Student: What stands out at this site on the Chloroflexota thioesterase?

Tutor: A histidine that follows two prolines in a loop, offering a ring that can both pack and hydrogen-bond. Helices and strands complete the site. All structures and binding effects we discuss are computed, not measured.

Student: The target sequence is: MASAIPTGLTHEMMATVTEDMSPPHLKGAAVLSTPAMISLMEQCALQAMLPYLDPGETTVGTEVCVTHDAALRVGQQVTIRARFQGVEGRRYVWEVEALGPDGRRIGGGTHKRAVVSLARLGGQGG

The starting 66-residue minibinder is: MEIEFLDVFERKNYIVYLYKVKIRGKDYFLEVYFIKDEYGTAILVLLAPLEDPVKSVVVGYKFYLN

Predicted complex (target, then binder):
């Protein structure tokens, strides 16, 4: 890590819910699935961490523990928020939320990430 | 405490196992995903109320095996 992440650091990203984000096993449901919501939360926390990493570093998710509290339909915008809470051993702990267009809570909880070297991640270039 | 297998769904990058579970007199869907992504294999466990499984998840937990 090039520098410490300030406790309470907040990052946001926005996305539009697409058909490929809907549950494949629920017929006719055109809503944001829990796996897709979690993937967006992971992306947001990664983006938040990027400025604090050394060259050649990335992060991997080690855990997500969330609730999914409301439906959000295909075509609607979701705002993802990640707020840094601190470090537990080698894990960087984030509070994550998904918010609807009016700021309604779609879901949220805790997400933990670990810093890893790109070289050690199976020799991937880049 | 009772667990009933309901179904399995396979897609290109994941398999999801669907169960019905009874916990303290309440019924839930338990969904266990095995997901392959760019960082490895992840397991996602979802517990959702039977009466409104699309809109609400009581607990969602995801972790990587590697």
């Amino acid at each position: 890590m090039a520098s410490a992440i300030p406790t309470g650091l907040t990052h946001e990203m926005m996305a539009t819910v697409t058909e490929d984000m809907s549950p494949p096993h629920l017929k006719g449901a055109a809503v944001l699935s829990t796996p897709a919501m979690i993937s967006l939360m992971e992306q947001c926390a990664l983006q938040a961490m990027l400025p604090y990493l050394d060259p050649g570093e990335t992060t991997v998710g080690t855990e997500v523990c969330v609730t999914h509290d409301a439906a959000l339909r295909v075509g609607q915008q979701v705002t993802i928020r990640a707020r840094f809470q601190g470090v537990e051993g080698r894990r960087y702990v984030w509070e994550v939320e998904a918010l609807g267009p009016d700021g309604r809570r779609i879901g949220g909880g805790t997400h933990k990430r670990a810093v890893v070297s790109l070289a050690r991640l199976g020799g991937q270039g880049g | 405490m009772e667990i009933e297998f309901l179904d399995v769904f396979e897609r290109k990058n994941y398999i999801v196992y669907l169960y019905k579970v009874k916990i303290r007199g309440k019924d839930y869907f338990l969904e266990v995903y095995f997901i392959k992504d760019e960082y490895g294999t992840a397991i996602l466990v979802l517990l959702a109320p039977l009466e409104d499984p699309v809109k609400s998840v009581v607990v969602g937990y995801k972790f990587y095996l590697n």

Each mutant is compared with the parent, the best design so far. Binder Phe9, in the first strand, rests against that histidine, target His25. What does Phe9Tyr do?

Tutor: It is computed to be about neutral. The ring now lies against target Pro24, and binder Tyr61 loses its hydrogen bond to target Glu63. The added hydroxyl finds no partner on the target.

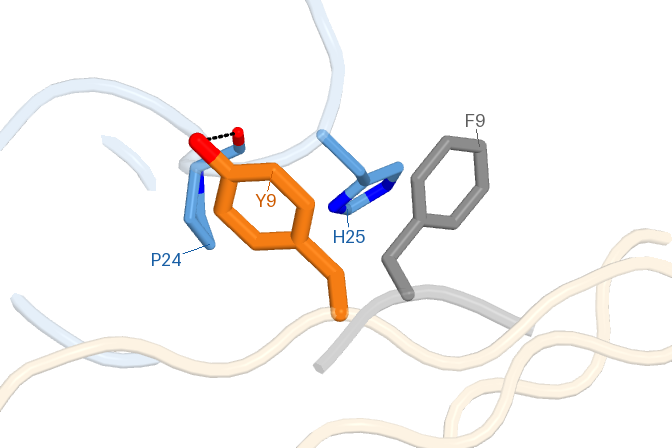
Phe9Tyr beside target Pro24 and His25, with the old side chain gray, the new one orange and target residues blue. Here and below, any dashes link polar atoms that lie close in one sampled model; the discussion ignores those that don't recur across predictions.

Student: Binder Leu44, in the fourth strand, contacts the target's helical Pro35 and Ile38. How does Leu44Pro fare?

Tutor: That mutation is computed to be unfavorable, and the mutant has no reliable pose. Proline probably distorts the strand and fits this nonpolar patch less well than leucine.

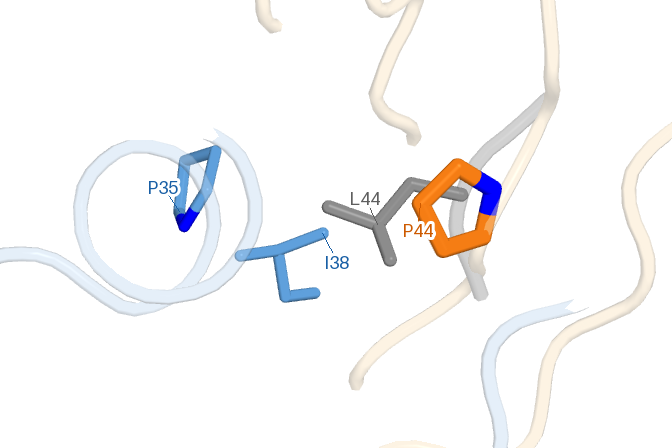
Leu44Pro with target Pro35 and Ile38.

Student: In the binder's fifth strand, Lys62 forms a salt bridge with target Glu42 and a backbone hydrogen bond with target Val64. What about Lys62Arg?

Tutor: The computed effect is neutral, although the binder shifts. Arginine engages target Gly61 and Thr62 instead. The backbone bonds from binder Val57 and Gly60 disappear, while binder Ser56 pairs with target His68. The gains and losses seem to cancel.

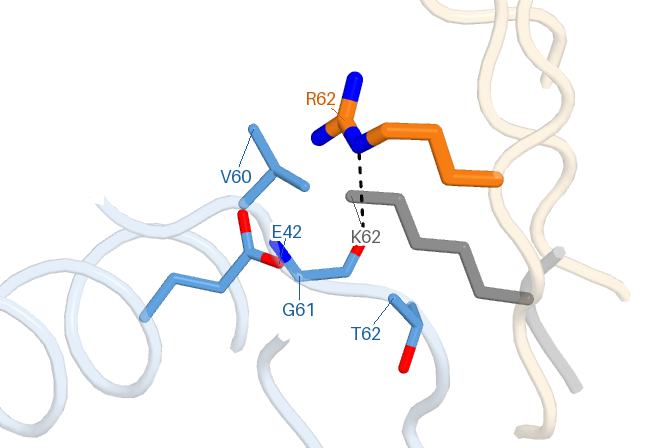
Lys62Arg near target Glu42, Val60, Gly61 and Thr62, with the old binder laid onto the new pose.

Student: Next door, binder Tyr61 hydrogen-bonds to target Glu63 and lies against both it and Cys65. And Tyr61Leu?

Tutor: It is computed to be unfavorable, with no dependable placement. Phe9Tyr loses that hydrogen bond without penalty, so the missing broad ring may matter more than the missing hydroxyl.

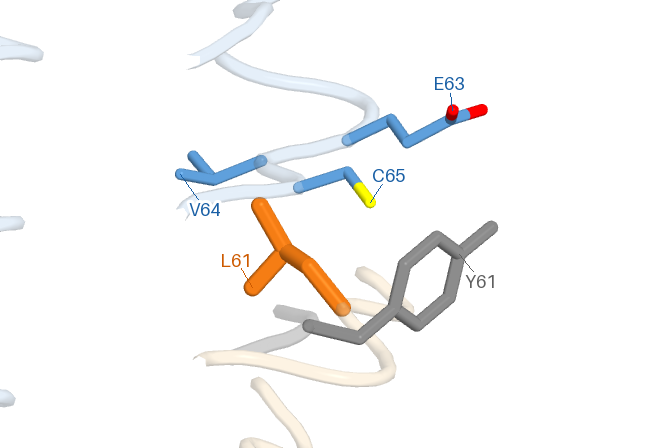
Tyr61Leu laid onto the parent's pose, by target Glu63, Val64 and Cys65.

Student: Binder Val58, also in the fifth strand, only grazes target Val66 and Thr67. What happens with Val58Gly?

Tutor: The prediction hardly changes. The binder shifts, and Gly58 makes a backbone hydrogen bond with target Val66, replacing the one from binder Gly60. Such pairing needs no side chain, which may explain the tolerance.

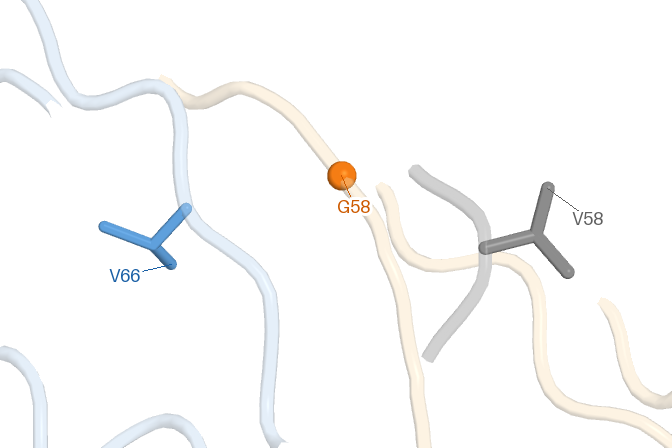
Val58Gly and target Val66, with the old binder laid onto the new pose.

Student: Binder Leu46, in the fourth strand, sits against target Thr34. How about Leu46Tyr?

Tutor: This mutant is computed to be unfavorable and settles into no trustworthy pose. Tyrosine may be too bulky for the space beside the target's helix.

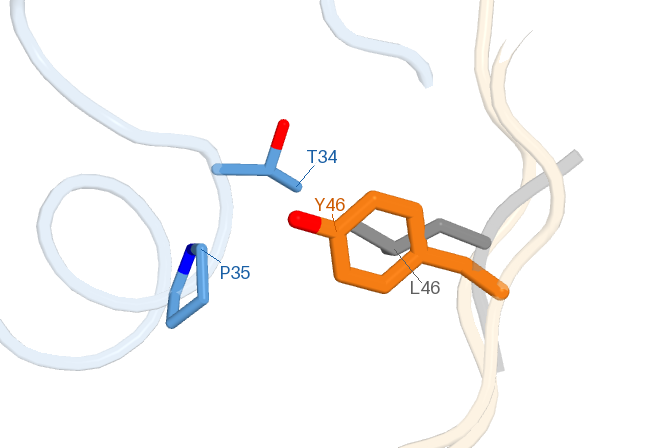
Leu46Tyr with target Thr34 and Pro35.

Student: Back at binder Val58, with its light touch on target Val66 and Thr67, what does Val58Thr give?

Tutor: Essentially no computed change. Threonine brushes target Thr34 and Val66, and binder Tyr61 lets go of target Glu63. With glycine also tolerated, this side chain seems to contribute little in this parent.

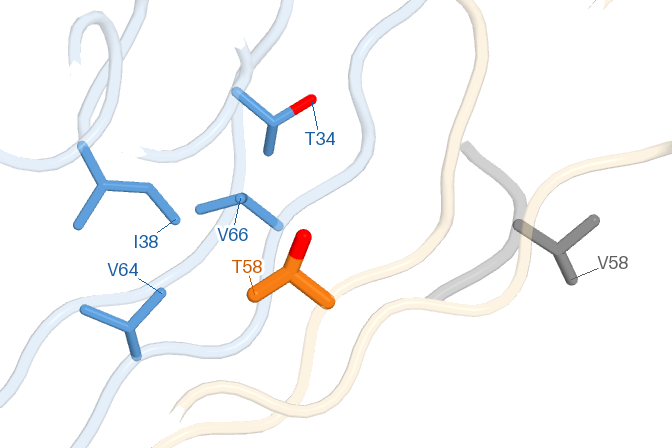
Val58Thr near target Thr34, Ile38, Val64 and Val66, with the old binder laid onto the new pose.

Student: Binder Tyr33, in the third strand, touches both target His25 and Pro35. What comes of Tyr33Thr?

Tutor: The change is computed to be unfavorable, leaving the pose uncertain. Threonine is probably too short to span the target's loop and helix as the ring does.

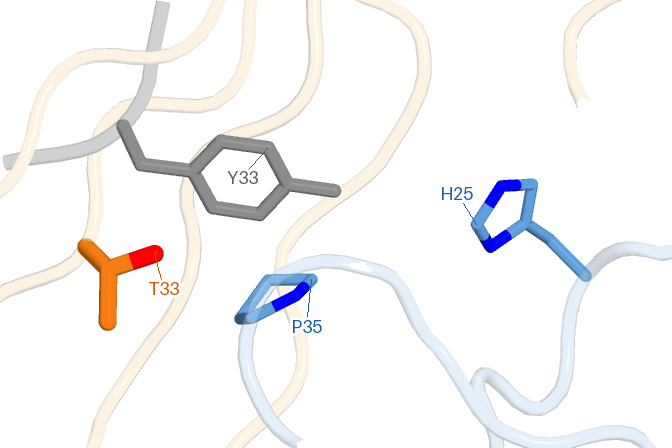
Tyr33Thr with target His25 and Pro35.

Student: Binder Gly60 pairs its backbone with target Val66. What about Gly60Pro?

Tutor: Proline here is computed to be unfavorable, and no convincing pose emerges. Other mutants lose that bond harmlessly, so the likelier problem is that proline, rigid and lacking an amide hydrogen, disrupts the strand more broadly.

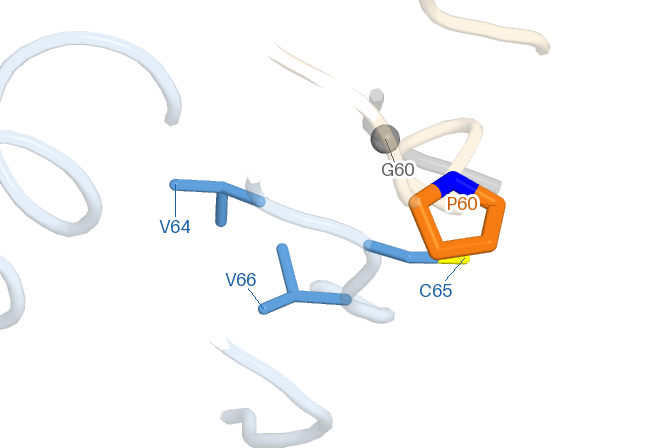
Gly60Pro laid onto the parent's pose, alongside target Val64, Cys65 and Val66.

Student: Binder Phe63, further along that strand, makes only glancing contact with target Thr62 and Glu63. How does Phe63Arg do?

Tutor: It is computed to be strongly favorable and becomes the parent. Arginine lies against target Val60, and the binder shifts. Binder Phe9 gains target Pro24, binder Leu18 reaches target His25, and binder Tyr39 meets target Thr58. Binder Val57 and Gly60 lose their backbone bonds.

Positive charge may suit a site containing several acidic residues, but Arg63 shows no salt bridge, and neutral mutants also shift. The contacts don't fully explain so large a gain.

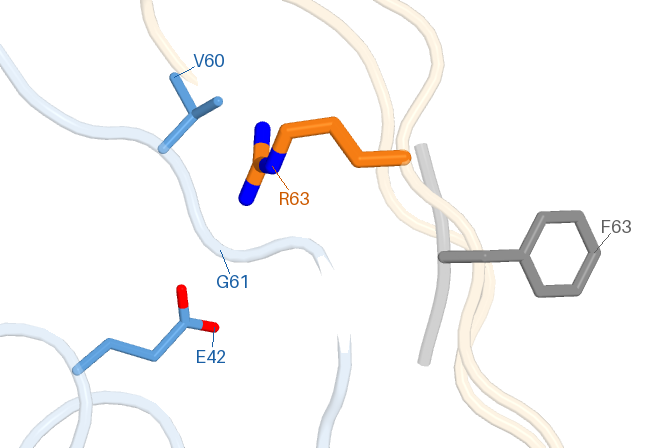
Phe63Arg near target Glu42, Val60 and Gly61, with the old binder laid onto the new pose.

Student: In this parent, binder Arg11 in the first strand rests on target Pro24. What does Arg11Phe do?

Tutor: The swap is computed to be unfavorable. Phenylalanine still touches target Pro24, but binder Phe9 no longer does. The rings may compete for room, and phenylalanine cannot offer the loop hydrogen bonds as arginine can.

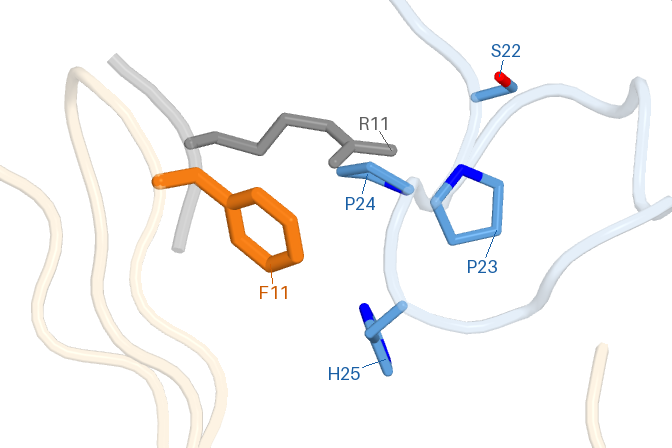
Arg11Phe beside target Ser22, Pro23, Pro24 and His25.

Student: Binder Leu44 still contacts target Pro35 and Ile38. And Leu44Phe?

Tutor: That is computed to be strongly unfavorable. The ring keeps target Ile38 but loses Pro35. Since proline also does worse, this position seems to need leucine's shape, not merely something nonpolar.

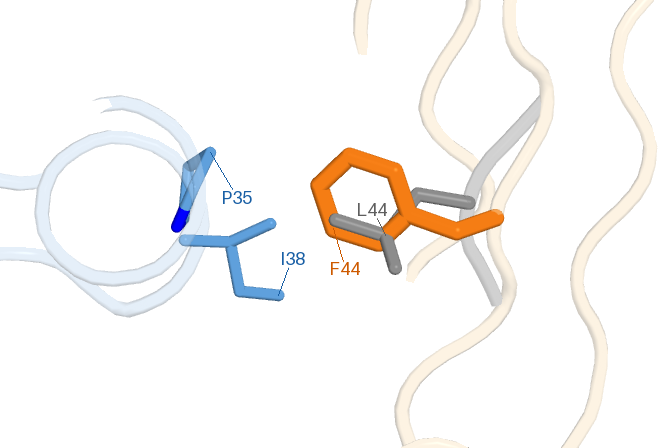
Leu44Phe with target Pro35 and Ile38.

Student: Asp37, in a binder loop, has no lasting contact with the target. What happens with Asp37Lys?

Tutor: The mutation is computed to be favorable, and it joins Phe63Arg in the parent. Lysine forms a salt bridge with target Glu42, though binder Tyr39 loses target Thr58 and Val60. Reversing the charge plausibly turns repulsion into attraction, and the longer side chain supplies the reach.

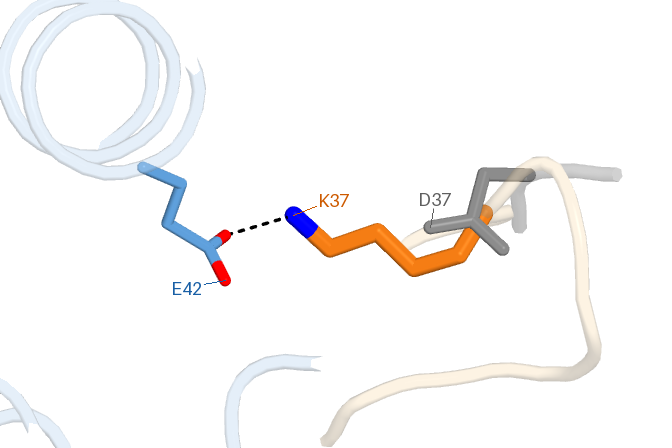
Asp37Lys and target Glu42.

Student: Binder Leu46 remains against target Thr34. How does Leu46Tyr fare in this parent?

Tutor: Again it is computed to be unfavorable. Tyrosine touches target Thr34 and Pro35, but binder Tyr14 loses that proline, and binder Arg11 loses a hydrogen bond to target Ser22. The larger ring appears to gain contact at its neighbors' expense.

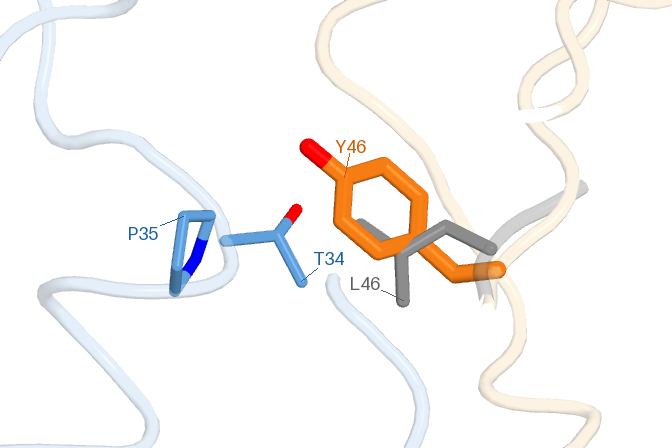
Leu46Tyr against target Thr34 and Pro35.

Student: Tyr39, in a binder loop, leans on the target's helical Leu118 and Leu121. What about Tyr39Phe?

Tutor: It is computed to make little difference, so the parent keeps tyrosine. Both leucine contacts persist, suggesting that the ring does the work and the hydroxyl is dispensable.

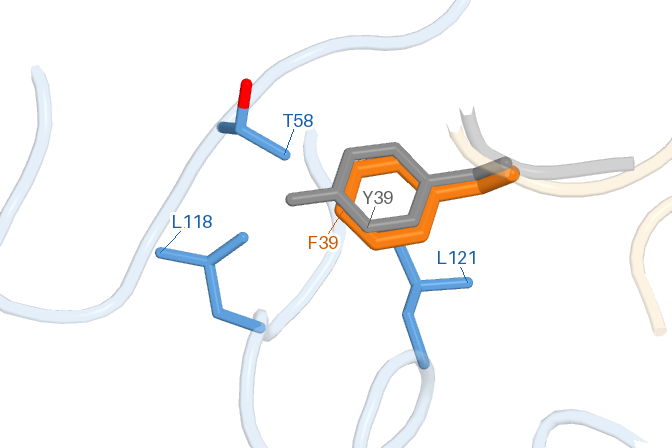
Tyr39Phe near target Thr58, Leu118 and Leu121.

Student: Binder Phe29, in the third strand, makes no consistent target contact. And Phe29Tyr?

Tutor: The computed result is level with the parent, which stays. Tyrosine makes no consistent contact either, probably because this position lies away from the interface.

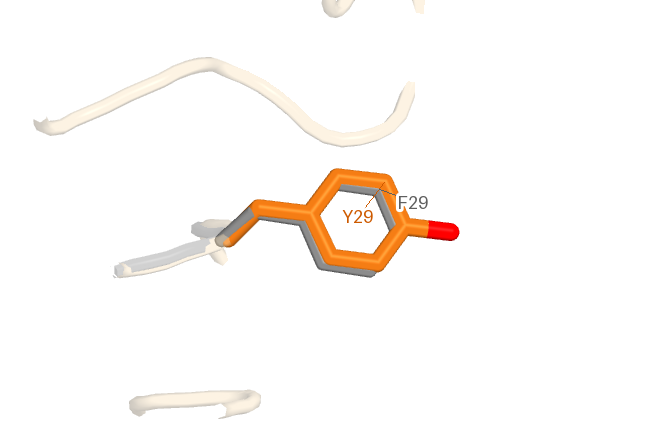
Phe29Tyr, with no target residue close enough to be drawn.

Student: Which design comes out best overall?

Tutor: The one carrying Phe63Arg and Asp37Lys. It is computed to be far more favorable than the start, with a confidently predicted interface.

Its sequence is: MEIEFLDVFERKNYIVYLYKVKIRGKDYFLEVYFIKKEYGTAILVLLAPLEDPVKSVVVGYKRYLN

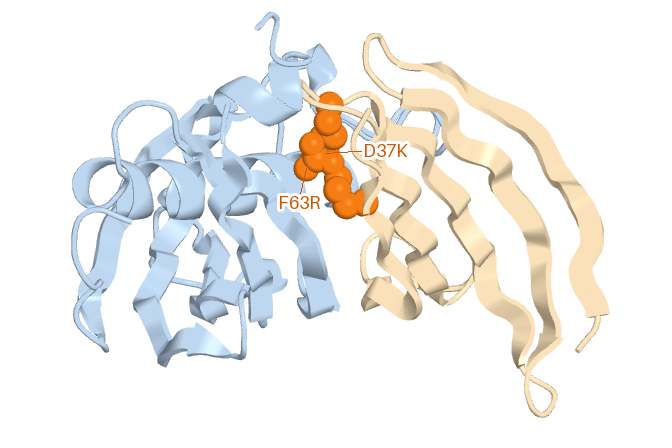
The whole final complex, with the target pale blue, the binder pale orange and the side chains that differ from the start as orange spheres.

Student: So what does this target want from a binder?

Tutor: The predictions favor leucines at binder positions 44 and 46, fitted against target Thr34, Pro35 and Ile38, with Tyr33 also covering that proline. Around the target's Ser22 to His25 loop, they favor an aromatic ring at binder position 9 and arginine at 11, supported in the model by binder Tyr14, Leu18 and Glu31.

Along the target's strand, binder Ser56 and Val58 pair their backbones with target His68 and Val66, while binder Tyr61 lies over target Thr62 to Val64. Either tyrosine or phenylalanine at binder position 39 suits target Leu118 and Leu121. Lysine at binder position 37 is favored for reaching target Glu42. So is arginine at 63, although it has no clear target contact in the final model.

The predictions argue against proline at binder strand positions 44 and 60, aromatic rings at 11, 44 and 46, and smaller replacements for the tyrosines at 33 and 61.